Researcher: The target is the exodeoxyribonuclease 7 small subunit from Succinivibrionaceae: MSDNKMHSLEERFAQLQEIISKLEQGNLSLDESIEAYTAGMKLAASCRSTLDEMQAKVQAAREQAQVVTATNAPSGTNQ

The starting binder is a nanobody: QVQLQESGGGLVQPGGSLRLSCAASGTSLYLFTTGWYRQAPGKERELVASIKSSGKLKYAESVEGRFTISRDNVKNTLYLQMNSLKPEDTAMYYCRDIFGTSWGQGTQVTVSS

Where do they meet?

Modeller: Every structure and binding effect here is a computed estimate, presumably reasonable but unmeasured. Numbering is sequential along each chain, without an antibody scheme.

The site is helical. Binder Phe32, in the CDR1 loop, rests against target Gln15, Ile19, Glu35, Ala36 and Ala39, while target Glu11, Glu18, Glu32 and Glu35 make polar contacts. Each mutant is compared with the parent, the best design so far.

Researcher: What about alanine in place of Ser28, histidine in place of Thr33, asparagine in place of Ser54 and leucine in place of Phe99?

Modeller: This mutant is predicted to impair binding greatly. In the parent, Ser28 hydrogen-bonds to target Glu35, Thr33 to target Gln15 and Glu18, and Phe99 lies against target Ala39 and Lys42. The mutant cannot be placed reliably, and no single edit can be blamed.

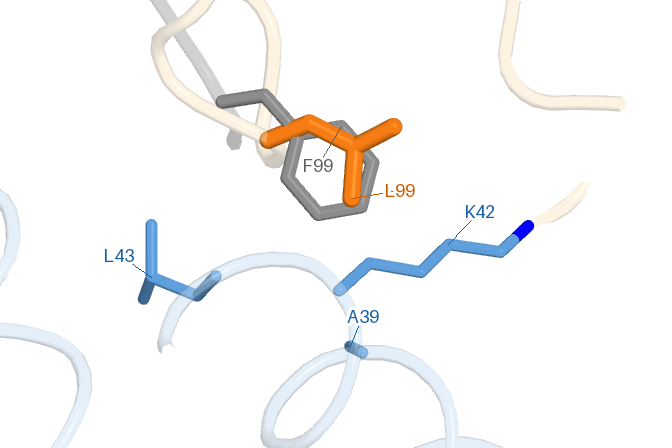
Leucine in place of Phe99 near target Ala39, Lys42 and Leu43, with the old side chain gray, the new orange and target residues blue. Throughout, dashed lines are the polar contacts of just the one model drawn; the discussion ignores those that don't recur across predictions.

Researcher: And arginine in place of Ser28, lysine in place of Leu31, tyrosine in place of Phe32 and glutamate in place of Phe99?

Modeller: Together they are predicted to impair binding severely. Two hydrophobic packing residues become charged, which may be costly, but there is no trustworthy pose to confirm that.

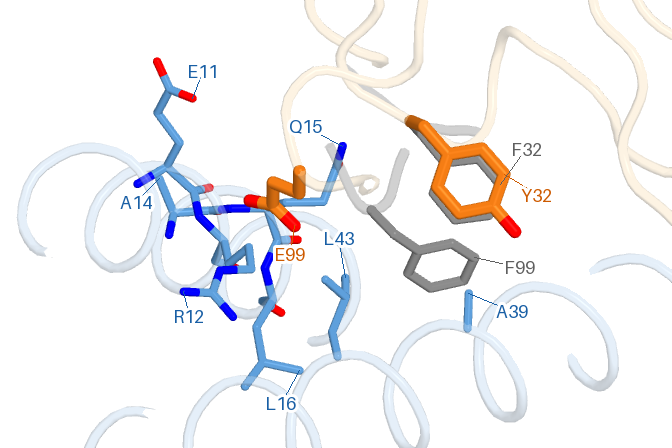
Tyrosine in place of Phe32 and glutamate in place of Phe99, overlaid on the parent's pose near target Gln15 and Ala39.

Researcher: Asparagine in place of Thr33, in CDR1?

Modeller: Predicted binding is about unchanged, so the parent stays. Asparagine keeps the backbone hydrogen bond to target Gln15 and trades the bonds to target Glu18 for packing, suggesting those bonds are replaceable.

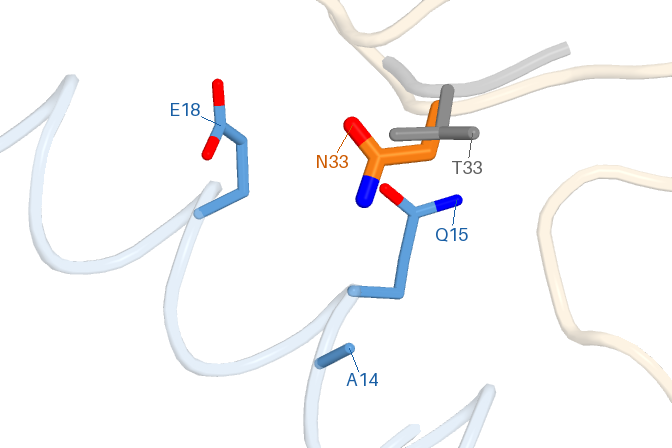
Asparagine in place of Thr33, beside target Ala14, Gln15 and Glu18.

Researcher: Alanine in place of Leu31?

Modeller: That alone is predicted to impair binding greatly. This CDR1 leucine leans on target Glu32 and Glu35, whose methylene groups offer packing surface despite the charged tips. Alanine is probably too short to cover it, though the mutant's placement is uncertain.

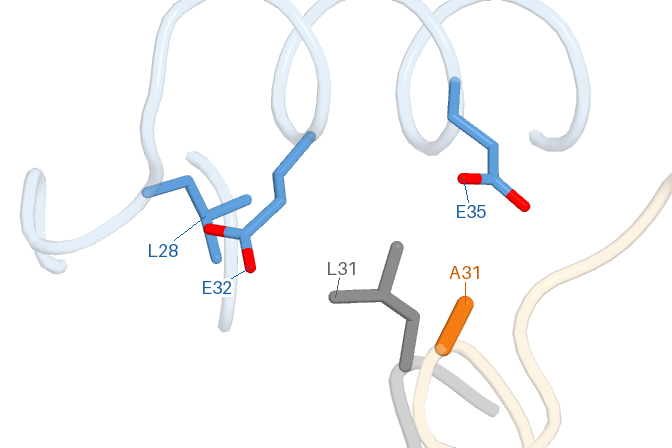
Alanine in place of Leu31, overlaid on the parent's pose near target Leu28, Glu32 and Glu35.

Researcher: Aspartate in place of Ser54, in CDR2?

Modeller: It makes little difference to predicted binding and is not kept. Either residue only grazes target Glu18, perhaps too remotely for the charge to matter.

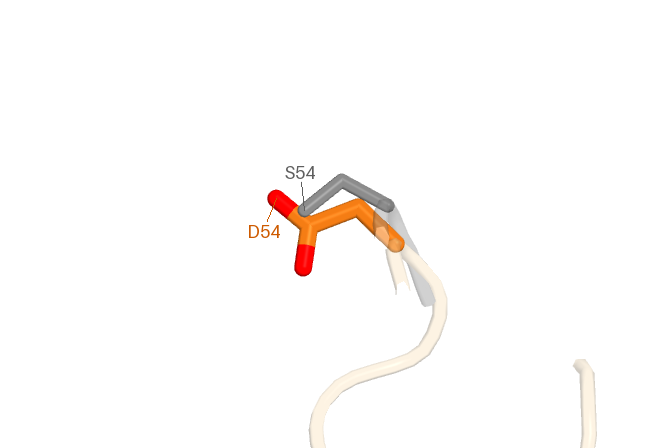
Aspartate in place of Ser54, with no target residue near enough to draw.

Researcher: Phenylalanine in place of Ile98, in CDR3?

Modeller: This is predicted to improve binding, and it becomes the parent. Isoleucine hardly reaches the target, whereas phenylalanine packs against target His7, Arg12, Gln15 and Leu43, with a backbone hydrogen bond to that histidine. The binder shifts: Thr33 exchanges its bonds to target Glu18 for another to target Gln15, and Arg96 loses its salt bridge to target Glu11. The ring's broader packing apparently outweighs the losses.

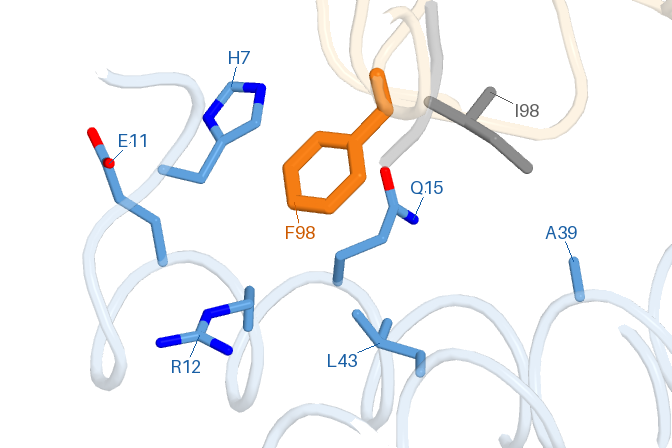
Phenylalanine in place of Ile98, among target His7, Arg12, Gln15 and Leu43.

Researcher: Isoleucine in place of Thr33?

Modeller: On this parent, it is predicted to impair binding sharply, leaving no dependable pose. Isoleucine lacks the hydroxyl that bonds to target Gln15, which may matter in this particular arrangement.

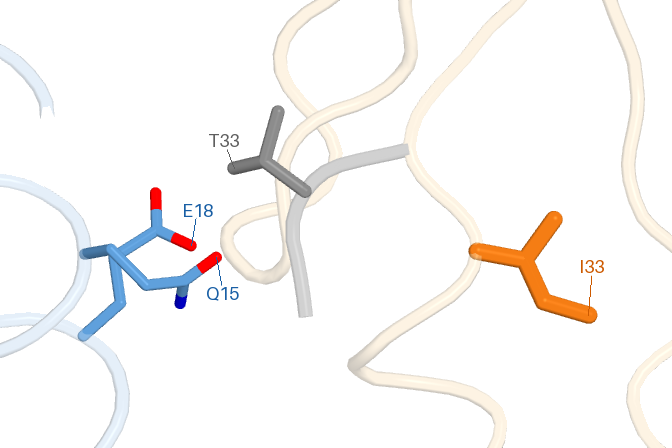
Isoleucine in place of Thr33, overlaid on the parent's pose near target Gln15 and Glu18.

Researcher: Serine in place of Thr33, glycine in place of Ser53, alanine in place of Ser54 and leucine in place of Phe98?

Modeller: Predicted binding is greatly impaired. The edits remove the Phe98 ring and the Ser53 hydroxyl that bonds to target Glu18. Either loss could contribute, but the new contacts are unresolved.

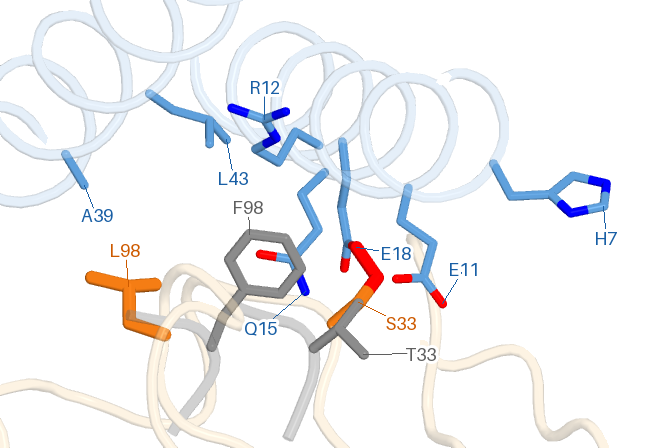
Leucine in place of Phe98 and serine in place of Thr33, near target His7, Gln15 and Glu18.

Researcher: Within CDR1, histidine in place of both Thr27 and Ser28, methionine in place of Leu31 and valine in place of Phe32?

Modeller: The set is predicted to impair binding severely. Valine probably cannot span target Gln15, Ile19, Glu35 and Ala39 as the ring does, but four edits and no reliable pose leave the cause open.

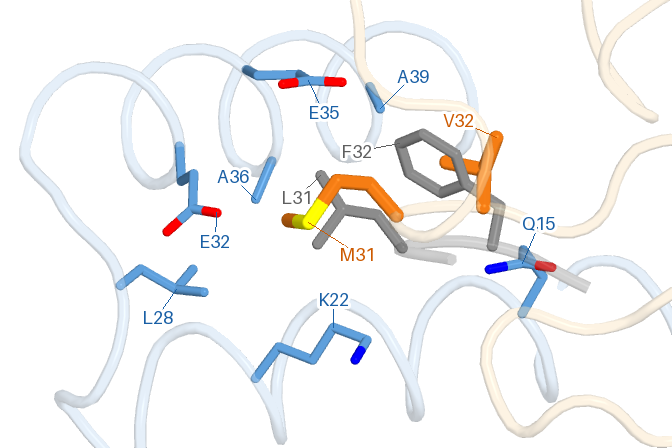
Methionine in place of Leu31 and valine in place of Phe32, near target Glu32, Glu35 and Ala39.

Researcher: Serine in place of Phe99, in CDR3?

Modeller: It is predicted to impair binding. Packing against target Ala39 and Leu43 gives way to a backbone hydrogen bond with target Arg12. The binder moves and regains bonds to target Glu11 and Glu18 while losing others, seemingly too little to repay the lost hydrophobic cover.

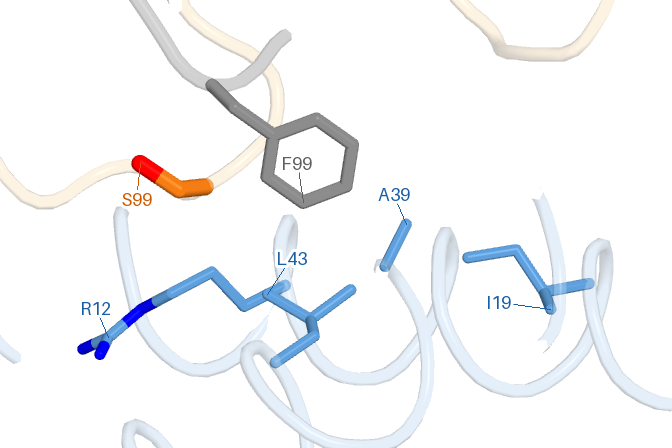
Serine in place of Phe99, near target Arg12, Ala39 and Leu43.

Researcher: Valine in place of Thr33?

Modeller: Binding is predicted to be greatly impaired, with no clear placement. Valine has threonine's shape without its hydroxyl, again suggesting that this parent relies on the side-chain bond to target Gln15.

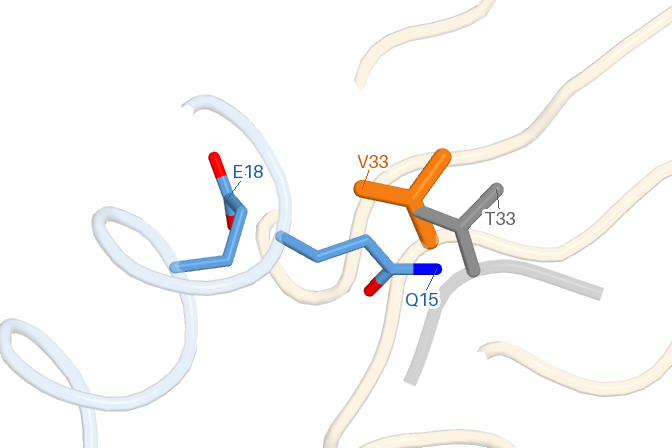
Valine in place of Thr33, beside target Gln15 and Glu18.

Researcher: Serine in place of Arg96, in CDR3?

Modeller: This edit is predicted to impair binding. Arginine only brushes target Asn4 and Met6, and serine has no lasting contact, so the effect looks indirect. As the binder shifts, Phe32 loses packing with target Gln15, and Phe98 with target His7 and Leu43.

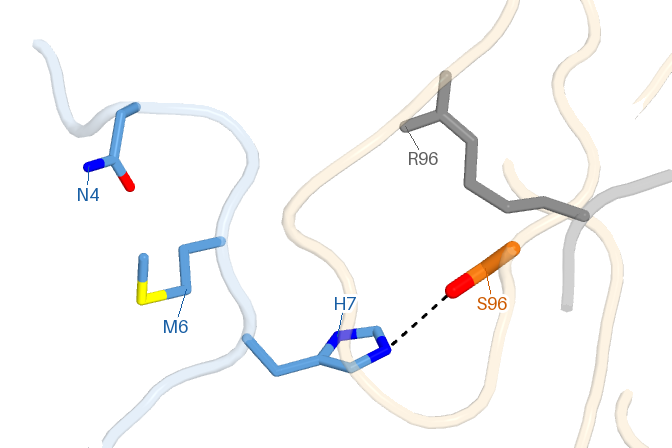
Serine in place of Arg96, near target Asn4, Met6 and His7.

Researcher: Glycine in place of Ser28, glutamine in place of both Thr33 and Arg96, and leucine in place of Phe98?

Modeller: They are predicted to impair binding heavily. The Phe98 ring goes, as does the Ser28 hydroxyl that bonds to target Glu35. No credible pose emerges, and the effects cannot be separated.

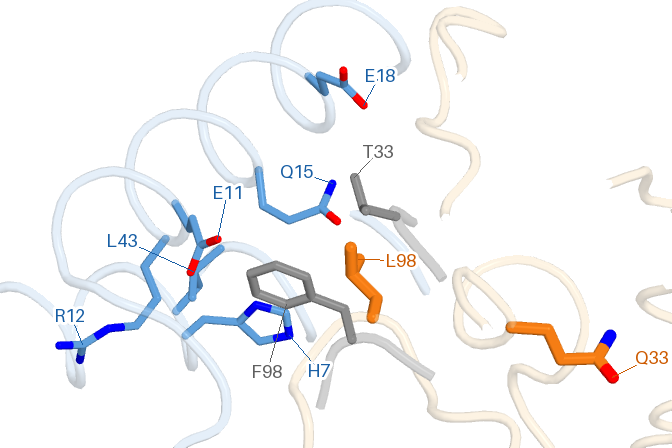
Leucine in place of Phe98 and glutamine in place of Thr33, overlaid on the parent's pose near target His7 and Gln15.

Researcher: Tyrosine in place of Phe32, isoleucine in place of Thr33, and serine in place of both Arg96 and Phe99?

Modeller: The combination is predicted to improve binding, and all four carry forward. Tyr32 keeps most of the ring's packing and adds a hydrogen bond to target Glu35. Ile33 settles against target Ala14, Gln15 and Glu18, retaining its backbone bond. Ser96 hydrogen-bonds to target His7, while Ser99 makes only glancing contact.

The binder also shifts, bringing framework Tyr37 into hydrogen bonds with target His7 and Glu11, while Leu31 and Phe98 shed some contacts. Three of these edits are unfavorable alone, so their value appears to depend on the combination and its new pose.

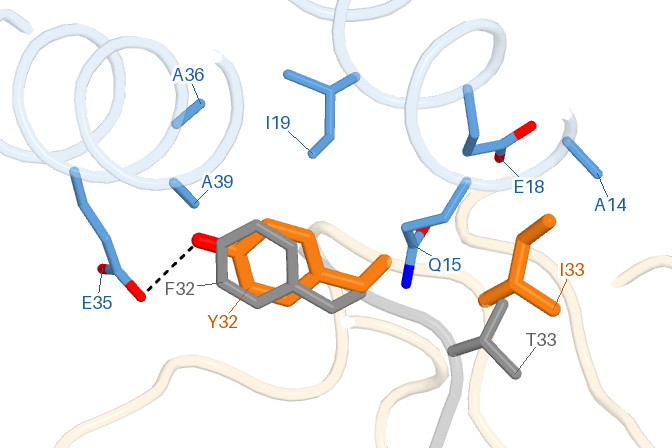
Tyrosine in place of Phe32 and isoleucine in place of Thr33, near target Gln15, Glu18, Ile19 and Glu35.

Researcher: Serine in place of Thr27, in CDR1?

Modeller: Predicted binding holds about level, and the parent stays. Both residues merely skim target Glu35, so the methyl group seems unimportant.

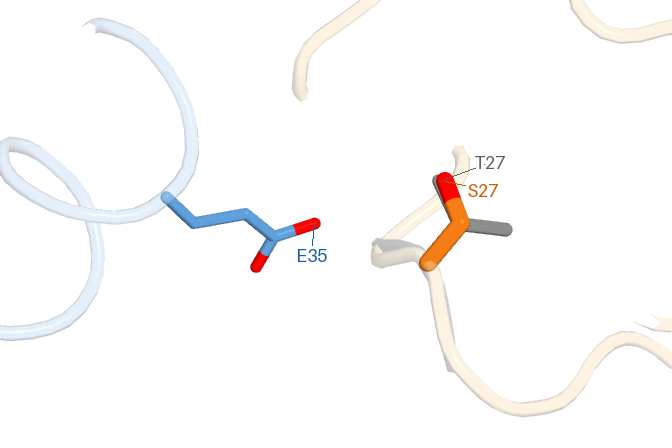
Serine in place of Thr27, near target Glu35.

Researcher: Arginine in place of each of Ser28, Lys56 and Ser96, with serine in place of Thr101?

Modeller: Binding is predicted to improve, making this the parent. Arg28 keeps the backbone bond to target Glu35, forms a salt bridge with it, and lies along it and target Glu32. A long, positive side chain suits that acidic patch, though its contribution is not isolated.

The other three have no stable target contact, and position 96 gives up its bond to target His7. In the shifted pose, Tyr37 leaves that histidine and packs against target Glu11, while Ser54 gains a backbone bond to target Glu18.

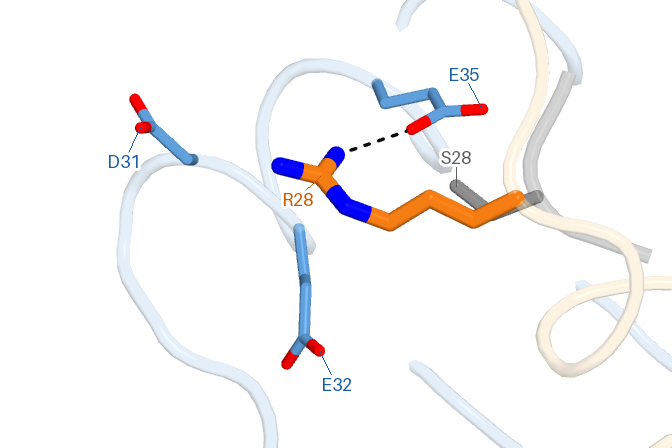
Arginine in place of Ser28, beside target Asp31, Glu32 and Glu35.

Researcher: Phenylalanine in place of Tyr30, isoleucine in place of Tyr32, valine in place of Ile33 and aspartate in place of Ser99?

Modeller: These are predicted to impair binding greatly. They remove hydroxyls that bond to target Glu32, Glu35 and Gln15 and add negative charge near an acidic surface. Both changes may hurt, but the pose is too uncertain to tell.

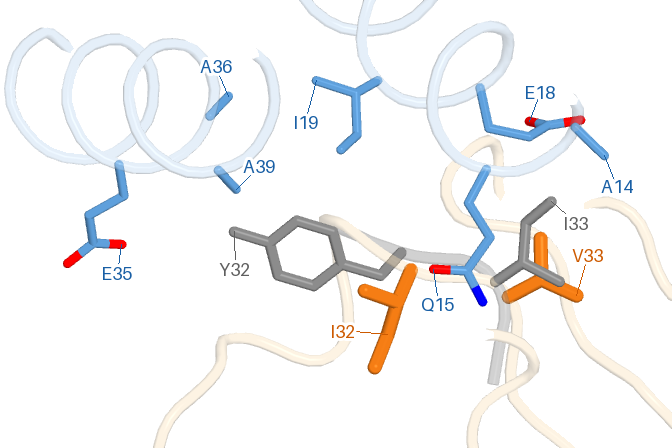
Isoleucine in place of Tyr32 and valine in place of Ile33, near target Gln15, Ile19 and Glu35.

Researcher: Which design is best overall?

Modeller: The one with Arg28, Tyr32, Ile33, Arg56, Phe98, Ser99 and Ser101, together predicted to improve binding greatly over the start: QVQLQESGGGLVQPGGSLRLSCAASGTRLYLYITGWYRQAPGKERELVASIKSSGRLKYAESVEGRFTISRDNVKNTLYLQMNSLKPEDTAMYYCRDFSGSSWGQGTQVTVSS

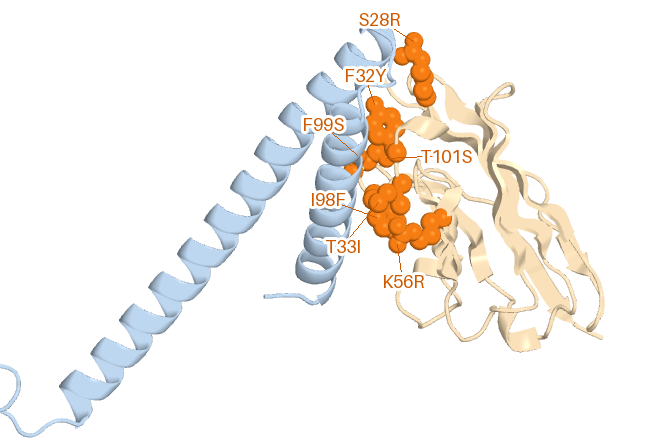
The final complex, target pale blue and binder pale orange, with side chains that differ from the start as orange spheres.

Researcher: What does this target want from a binder?

Modeller: The predictions favor aromatic packing surrounded by partners for glutamates. Binder Tyr32 covers target Gln15, Ile19 and Ala39, supported by a ring at 98 and aliphatic packing from Leu31 and Ile33. Around them, Arg28 pairs with target Glu35, while the hydroxyl-bearing Tyr30, Tyr37 and Ser53 bond to target Glu32, Glu11 and Glu18 respectively.

They argue against trimming Leu31 to alanine and, less directly, against giving up the rings at 32 and 98. Binder positions 33, 96 and 99 are best judged together with 32: isoleucine at 33 and serine at 99 belong to the best design, yet each alone is predicted to impair binding.